# Tuning a nanobody against a Prevotellaceae lipoprotein

The target is a lipoprotein from Prevotellaceae, possibly a single domain of it.

Target sequence: MKKLLMILTCCMTLALTACHQDNDDYITLATIQLDGGSDVTIERVQAMAHITNLNTKHVVSTADFTGDQVQIELLRGAYQVSIEGVLSYTDQTGNKHIRSFRAVSDYVELVGTGTSKATINIIYLD

Starting nanobody: QVQLVESGGGLVQPGRSLRLSCAASGYDKLFRFLAWYRQAPGKQRELVASISRRGNADYADSVKGRFTISRDNGKNTVYLQMNSLKPEDTAVYYCNVVNQSYWGQGTQVTVSS

Computed backbone of the complex, before any changes:
């Protein structure tokens, strides 16, 4: 009777808590950072990031860059990241440049509890 | 539209502490992640700390062990306790509700001897 009551109470509590989770236990805050090289200060990015889960094939897209970074909520997992667009930077002499670019990684692990980070090298298209 | 109001910045000596606050409003929902960012002069804005609505916190390596992020879910308010401040922590500090491209004015933190 005690063991059955404990099991029932535990199942109801676990079921209510587990069933009403909003994926928080499986969600990471991913930071995806562009790397333009040591002598480049990226100032603005106008680009679209396509972030493909390698297991589910689900694609999440975002353009909400803050400087050379974007933050996006993702399921923890392995991803392919593809970014294309236009960026501006200042070189070492203080001259400003606007260039078309892409940044692609075929495999990144975004599995951190809380936040995850991936850095992707820029390739200029012009 | 989300509104972000940062406060608590100031001028302090190295080794001292500050506590930043940020109220996030404009939606009547509990945001999944709240975060602090900072931007030093001549540098890009960087993520400093994030916290999930369950209280799971994460930190940039440069502040780990010195800064503590916390949140009050009833107020959609995020805090940053900054201990053992160093001159390299000098920056404008911003909060954000992740995936939000709108930024407030921030709060200036200056650590100088």
């Amino acid at each position: 009777m005690k063991k059955l009551l404990m099991i029932l109470t535990c199942c109801m509590t676990l079921a209510l808590t587990a069933c009403h989770q909003d994926n928080d236990d499986y969600i990471t805050l991913a930071t995806i950072q562009l790397d333009g090289g040591s002598d480049v200060t990226i100032e603005r990015v106008q680009a679209m990031a396509h972030i493909t889960n390698l297991n589910t094939k689900h694609v999440v897209s975002t353009a909400d860059f803050t400087g050379d970074q974007v933050q996006i909520e993702l399921l923890r997992g392995a991803y392919q990241v593809s970014i294309e667009g236009v960026l501006s930077y200042t070189d070492q002499t203080g001259n400003k440049h606007i260039r078309s670019f892409r940044a692609v990684s075929d495999y990144v692990e975004l599995v951190g509890t809380g936040t995850s980070k991936a850095t992707i090298n820029i390739i200029y298209l012009d | 539209q989300v509104q972000l109001v940062e406060s608590g910045g100031g001028l302090v000596q190295p080794g001292r502490s500050l506590r930043l606050s940020c109220a996030a409003s404009g939606y009547d929902k509990l945001f999944r992640f709240l975060a602090w960012y900072r931007q030093a002069p001549g540098k890009q804005r960087e993520l400093v700390a994030s916290i999930s609505r369950r209280g799971n916190a994460d930190y940039a390596d440069s502040v780990k062990g010195r800064f503590t992020i916390s949140r009050d879910n009833g107020k959609n308010t995020v805090y940053l306790q900054m201990n053992s401040l160093k001159p390299e922590d000098t920056a404008v500090y911003y909060c954000n509700v992740v995936n939000q491209s709108y930024w407030g004015q921030g709060t200036q933190v200056t650590v100088s001897s």

Every structure here is a model, and every verdict on binding is predicted from it rather than measured.

## 1. Arg53 to His and Asn99 to Phe

Counting sequentially along each chain, the binder's Arg53, in CDR2, forms salt bridges with target Asp22 and Asp24. Its Asn99, in CDR3, grazes target Asp64, Gln71, Ile72 and Glu73. Is a design with His53 and Phe99 predicted to bind worse than the starting nanobody, our first reference?

Yes, far worse, and it has no reliable pose. Losing the positive charge or adding a bulky ring could each be responsible. The reference stands.

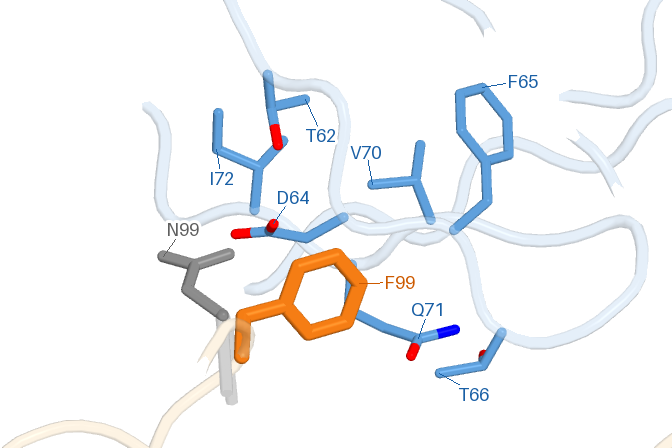
Asn99 to Phe, laid onto the reference pose near target Asp64, Gln71 and Ile72, with the old side chain gray, the new one orange and target residues blue. Here and below, any dashes link polar atoms that lie close in one sampled model; the text goes by what most predictions agree on, which may be fewer bonds.

## 2. Ser50 to Thr and Asn56 to Glu

In the binder's CDR2, Ser50 brushes target Leu29 and Thr115, while Asn56 just reaches target Thr113. Does the model expect better binding with Thr50 and Glu56?

Yes, better, and this design becomes the reference. Thr50 rests against target Leu29, and Glu56 against target Thr113 and Gly114, although binder Arg53 loses its bridge to target Asp22. An added methyl and a longer side chain may tighten loose contacts, but their shares can't be separated.

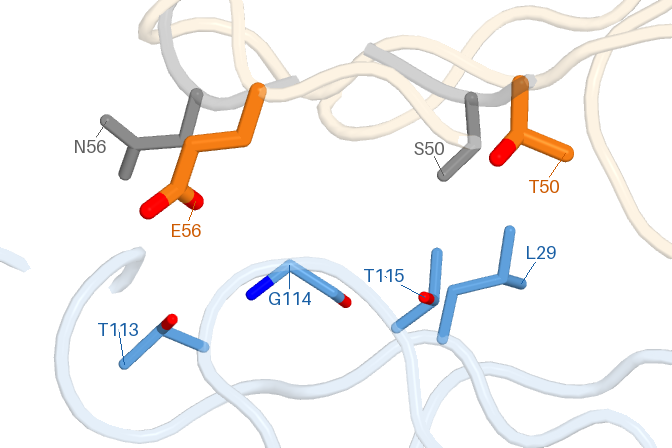
Ser50 to Thr and Asn56 to Glu, with target Leu29, Thr113, Gly114 and Thr115.

## 3. Glu56 to Ile and Val98 to Leu

Binder Glu56 lies against target Thr113 and Gly114, and Val98, in CDR3, against target Leu29 and Gln71. Up, down or flat: where does predicted binding go with Ile56 and Leu98?

Down, steeply, with no convincing placement on the target. Leucine may be too long for valine's spot, or isoleucine too greasy for a polar edge. Neither swap is kept.

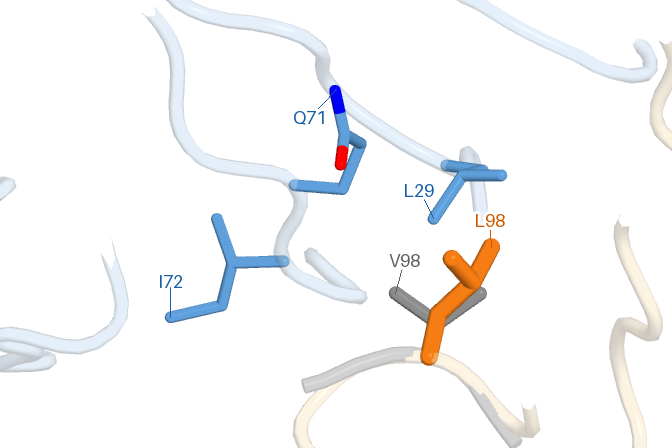
Val98 to Leu, beside target Leu29, Gln71 and Ile72.

## 4. Arg32 to His and Glu56 to Asn

Arg32, in the binder's CDR1, forms salt bridges with target Asp24 and Glu73 and leans on target Ile27. Binder Glu56 meets target Thr113 and Gly114. Is the nanobody improved by His32 and a return to Asn56?

It appears not; predicted binding falls sharply and the pose becomes uncertain. The starting design docks with Asn56, so His32 is the likelier cause: short and mostly neutral, it is ill suited to spanning two acids.

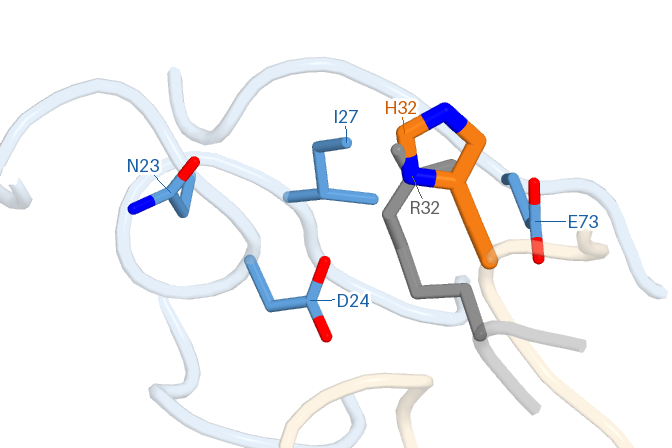
Arg32 to His, with target Asn23, Asp24, Ile27 and Glu73.

## 5. Phe33 to Asn and Asp58 to His

The binder's Phe33, in CDR1, nestles among target Ile27, Thr28, Leu29, Glu73 and Gly114. Its Asp58, in CDR2, touches target Thr115. Is modeled binding worse with Asn33 and His58 than in the reference?

Yes, much worse, and no dependable pose emerges. A small polar amide probably can't replace a ring on this partly hydrophobic patch, though His58 may contribute.

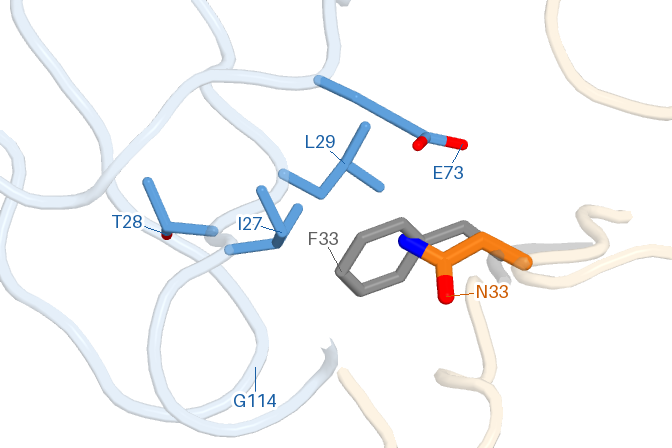
Phe33 to Asn, laid onto the reference pose among target Ile27, Thr28, Leu29, Glu73 and Gly114.

## 6. Thr50 to Leu and Val98 to Ile

Binder Thr50 and Val98 both press on target Leu29, and Val98 also meets target Gln71. Is the nanobody expected to bind better with Leu50 and Ile98?

No, far worse, and the model can't place it with confidence. Both swaps add bulk around the same target leucine, so crowding is a plausible explanation.

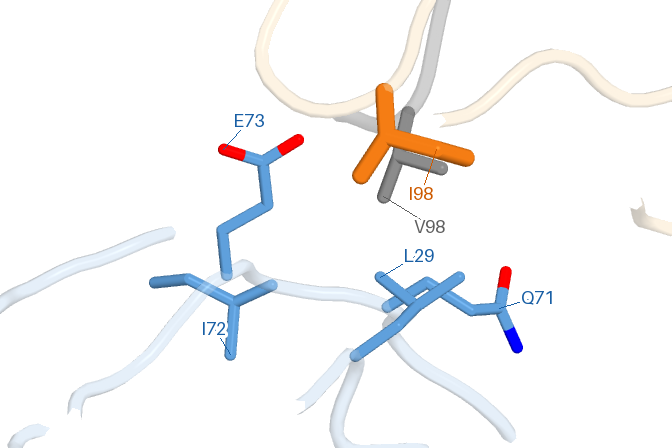
Val98 to Ile, with target Leu29, Gln71, Ile72 and Glu73.

## 7. Val98 to Pro and Asn99 to Gly

In the reference, still design 2, Val98 sits against target Leu29 and Gln71, while Asn99 skims target Asp64, Gln71 and Ile72. Does computed binding go up, go down or stay flat with Pro98 and Gly99?

Up, and both swaps carry forward. Pro98 keeps valine's partners, and Gly99 lightly touches target Asp64 and Gln71. Elsewhere, binder Arg53 regains its bridge to target Asp22, while framework Tyr37 loses contact with target Thr66. The local contacts don't explain the gain; rigid proline beside flexible glycine may give CDR3 a more suitable shape.

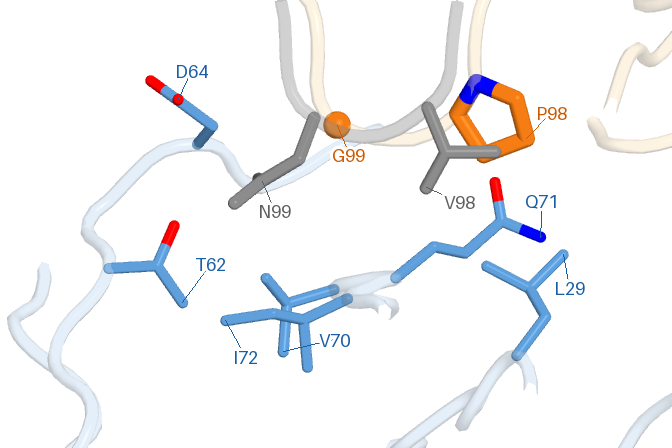
Val98 to Pro and Asn99 to Gly, near target Leu29, Asp64 and Gln71.

## 8. Phe33 to Tyr and Pro98 to Tyr

Binder Phe33 now contacts target Thr28, Leu29, Glu73 and Gly114, and binder Pro98 contacts target Leu29 and Gln71. Is the design improved by tyrosine at both positions?

It appears not; predicted binding is much poorer, with no trustworthy pose. There may be no room for a hydroxyl at 33 or a large ring at 98.

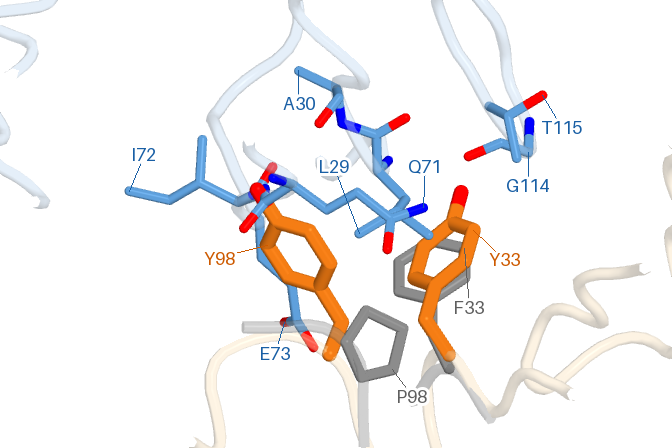
Phe33 to Tyr and Pro98 to Tyr, laid onto the reference pose near target Leu29, Gln71, Glu73 and Gly114.

## 9. Arg32 to His and Asp58 to Gly

Binder Arg32 pairs with target Asp24 and Glu73 and rests on target Ile27, whereas binder Asp58 now only grazes target Thr115. Is the design with His32 and Gly58 predicted to bind worse than the reference?

Yes, by a wide margin, and its placement is unresolved. His32 has now fared badly with two different partners, which suggests that arginine's salt bridges matter.

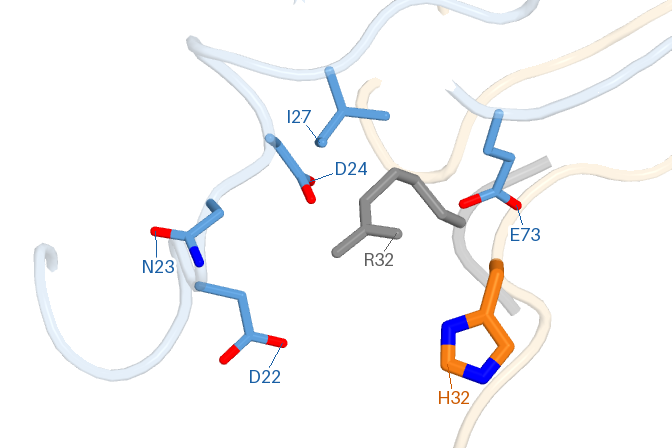
Arg32 to His, laid onto the reference pose near target Asp24, Ile27 and Glu73.

## 10. Phe33 to Asn and Glu56 to Asp

The binder's Phe33 covers target Thr28, Leu29, Glu73 and Gly114, and its Glu56 also touches that glycine. Does the model favor binding with Asn33 and Asp56?

No, it predicts a large loss and finds no firm pose. Asp56 keeps the charge with less reach, so losing the ring seems the bigger disturbance, though neither swap is isolated.

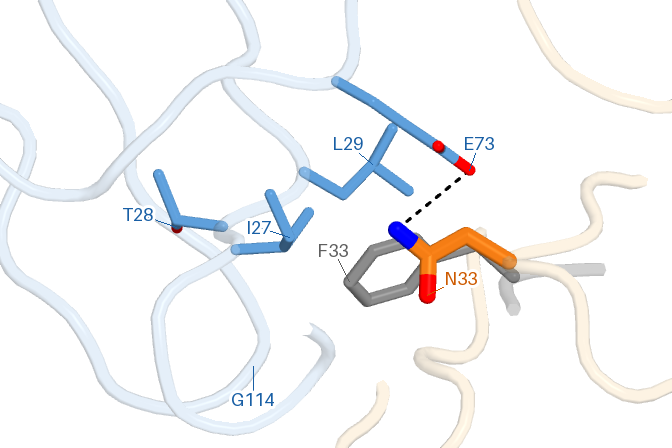
Phe33 to Asn, with target Ile27, Thr28, Leu29, Glu73 and Gly114.

## 11. Arg53 to Lys and Tyr59 to Gly

Binder Arg53 bridges to target Asp22 and Asp24, while Tyr59, also in CDR2, makes no lasting contact. Up, down or flat: what is the prediction for Lys53 and Gly59?

Flat, so design 7 remains the reference. Lys53 keeps the bridge to target Asp24 and packs against it, and Gly59 has no consistent partner either. A positive charge reaching that one acid may be enough.

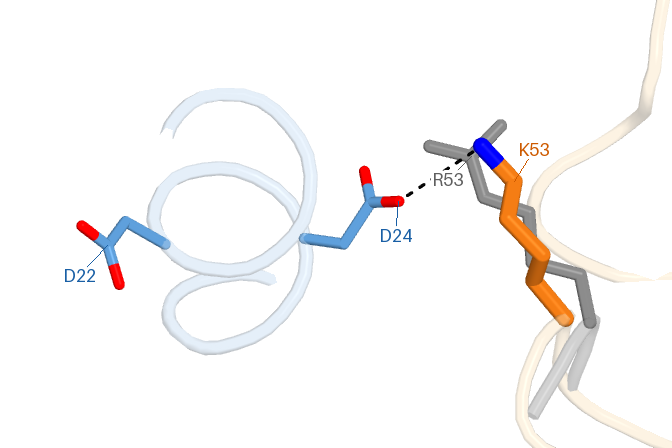
Arg53 to Lys, with target Asp22 and Asp24.

## 12. Arg53 to Tyr and Arg54 to Gly

Binder Arg53 pairs with target Asp22 and Asp24. Its CDR2 neighbor Arg54 lies against target Asp24 and bridges to target Asp25. Do Tyr53 and Gly54 improve the nanobody?

It appears not; modeled binding worsens greatly. The binder adopts a different pose in which neither new residue holds a contact. Removing both positive charges probably releases the loop from this acidic stretch.

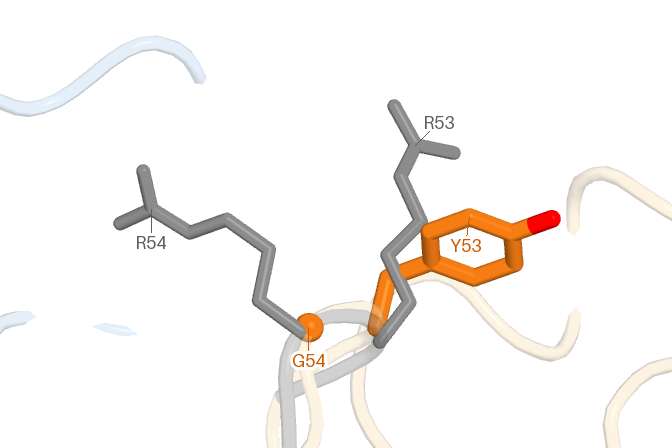
Arg53 to Tyr and Arg54 to Gly, with the reference laid onto this design's pose and no target residue near enough to draw.

## 13. Phe33 to Ser and Asp58 to Met

Binder Phe33 sits on target Thr28, Leu29, Glu73 and Gly114, and binder Asp58 brushes target Thr115. Should we expect worse binding with Ser33 and Met58?

Yes, the prediction is far worse, without a credible pose. Serine would likely leave the ring's space empty, although methionine's part is unknown.

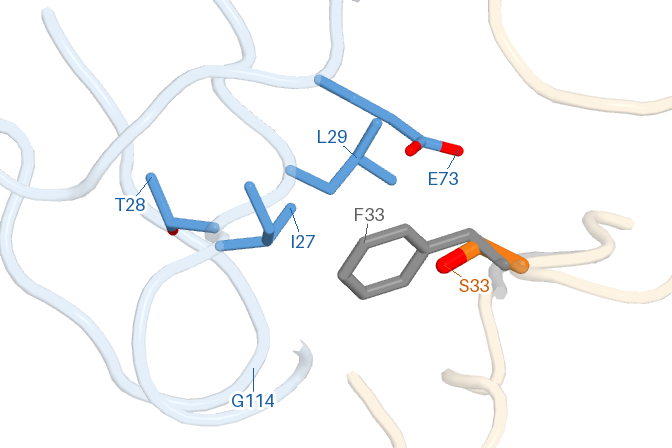
Phe33 to Ser, laid onto the reference pose among target Ile27, Thr28, Leu29, Glu73 and Gly114.

## 14. Thr50 to Asn and Ser101 to Gly

Binder Thr50 rests on target Leu29, while Ser101, in CDR3, just reaches target Asp64. Is binding predicted to be better with Asn50 and Gly101?

Yes, better, making this the reference. Asn50 keeps the contact with target Leu29 and adds a hydrogen bond to target Gln71; Gly101 has no stable contact. Binder Phe33 and Tyr37 regain target Ile27 and Thr66, respectively, while binder Arg53 lets go of target Asp22. The new bond between amides is an appealing explanation, but Gly101 may also help.

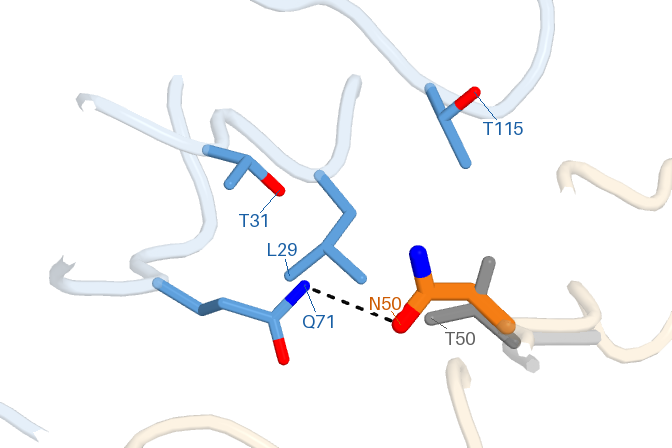
Thr50 to Asn, with target Leu29, Thr31, Gln71 and Thr115.

## 15. Arg32 to Lys and Pro98 to Arg

Binder Arg32 links target Asp24 and Glu73 and touches target Ile27. Binder Pro98 meets target Leu29 and Gln71. With Lys32 and Arg98, is computed binding up, down or flat?

Far down, with no clear pose. Lysine keeps the charge but may not span both acids as arginine's broad tip does, and Arg98 could crowd proline's spot.

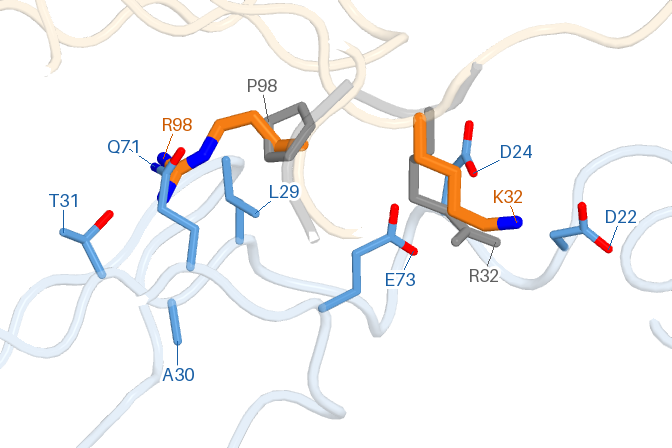
Arg32 to Lys and Pro98 to Arg, laid onto the reference pose near target Asp24, Leu29, Gln71 and Glu73.

## 16. Phe33 to Asp and Arg53 to Lys

Binder Phe33 contacts target Ile27, Thr28, Leu29, Glu73 and Gly114, while binder Arg53 pairs with target Asp24. Is the nanobody improved by Asp33 and Lys53?

It appears not; predicted binding drops heavily and no reliable pose remains. Lys53 is tolerated in design 11, so suspicion falls on Asp33, which removes the ring and would put a negative charge near target Glu73.

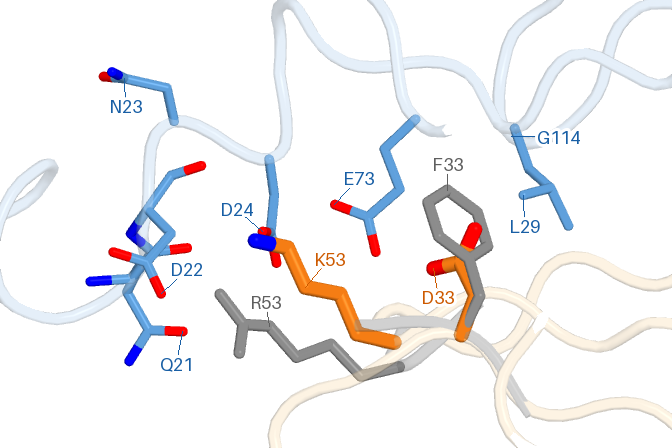
Phe33 to Asp and Arg53 to Lys, laid onto the reference pose near target Asp22, Asp24, Leu29 and Glu73.

## What this target wants

Design 14 is the best overall, with a confidently modeled interface and far better predicted binding than the start. Its net swaps are Ser50 to Asn, Asn56 to Glu, Val98 to Pro, Asn99 to Gly and Ser101 to Gly.

Final nanobody: QVQLVESGGGLVQPGRSLRLSCAASGYDKLFRFLAWYRQAPGKQRELVANISRRGEADYADSVKGRFTISRDNGKNTVYLQMNSLKPEDTAVYYCNVPGQGYWGQGTQVTVSS

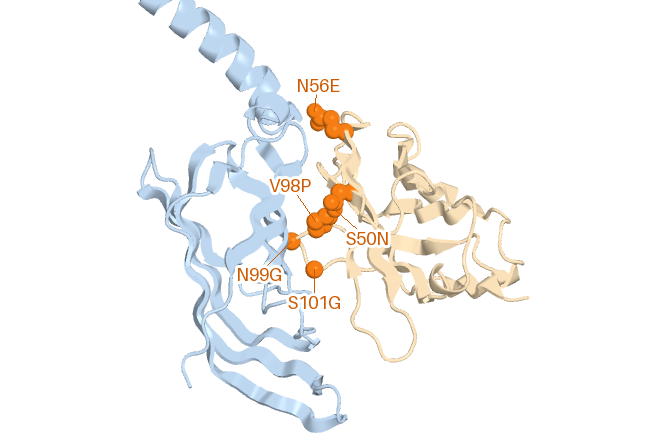
The final complex, with the target pale blue, the binder pale orange and side chains that differ from the start as orange spheres.

Because the swaps come in pairs, lessons about single positions are inferences. The predictions favor positive binder side chains facing the target's acids: Arg32 between target Asp24 and Glu73, Arg or Lys at 53 for target Asp24, and Arg54 for target Asp25.

Around target Leu29, they favor the binder's Phe33, a compact residue such as Pro at 98, and a modest polar one at 50, where Asn joins framework Tyr37 in hydrogen bonding to target Gln71. Binder Glu56 and Asp58 cover target Thr113 to Thr115, framework Gln44, Arg45 and Leu47 extend the interface, and glycines at 99 and 101 accompany gains while making little contact.

The predictions argue against replacing the binder's Arg32 or Phe33, even with close relatives, against larger side chains at 98, and against removing the positive charges at 53 and 54 together.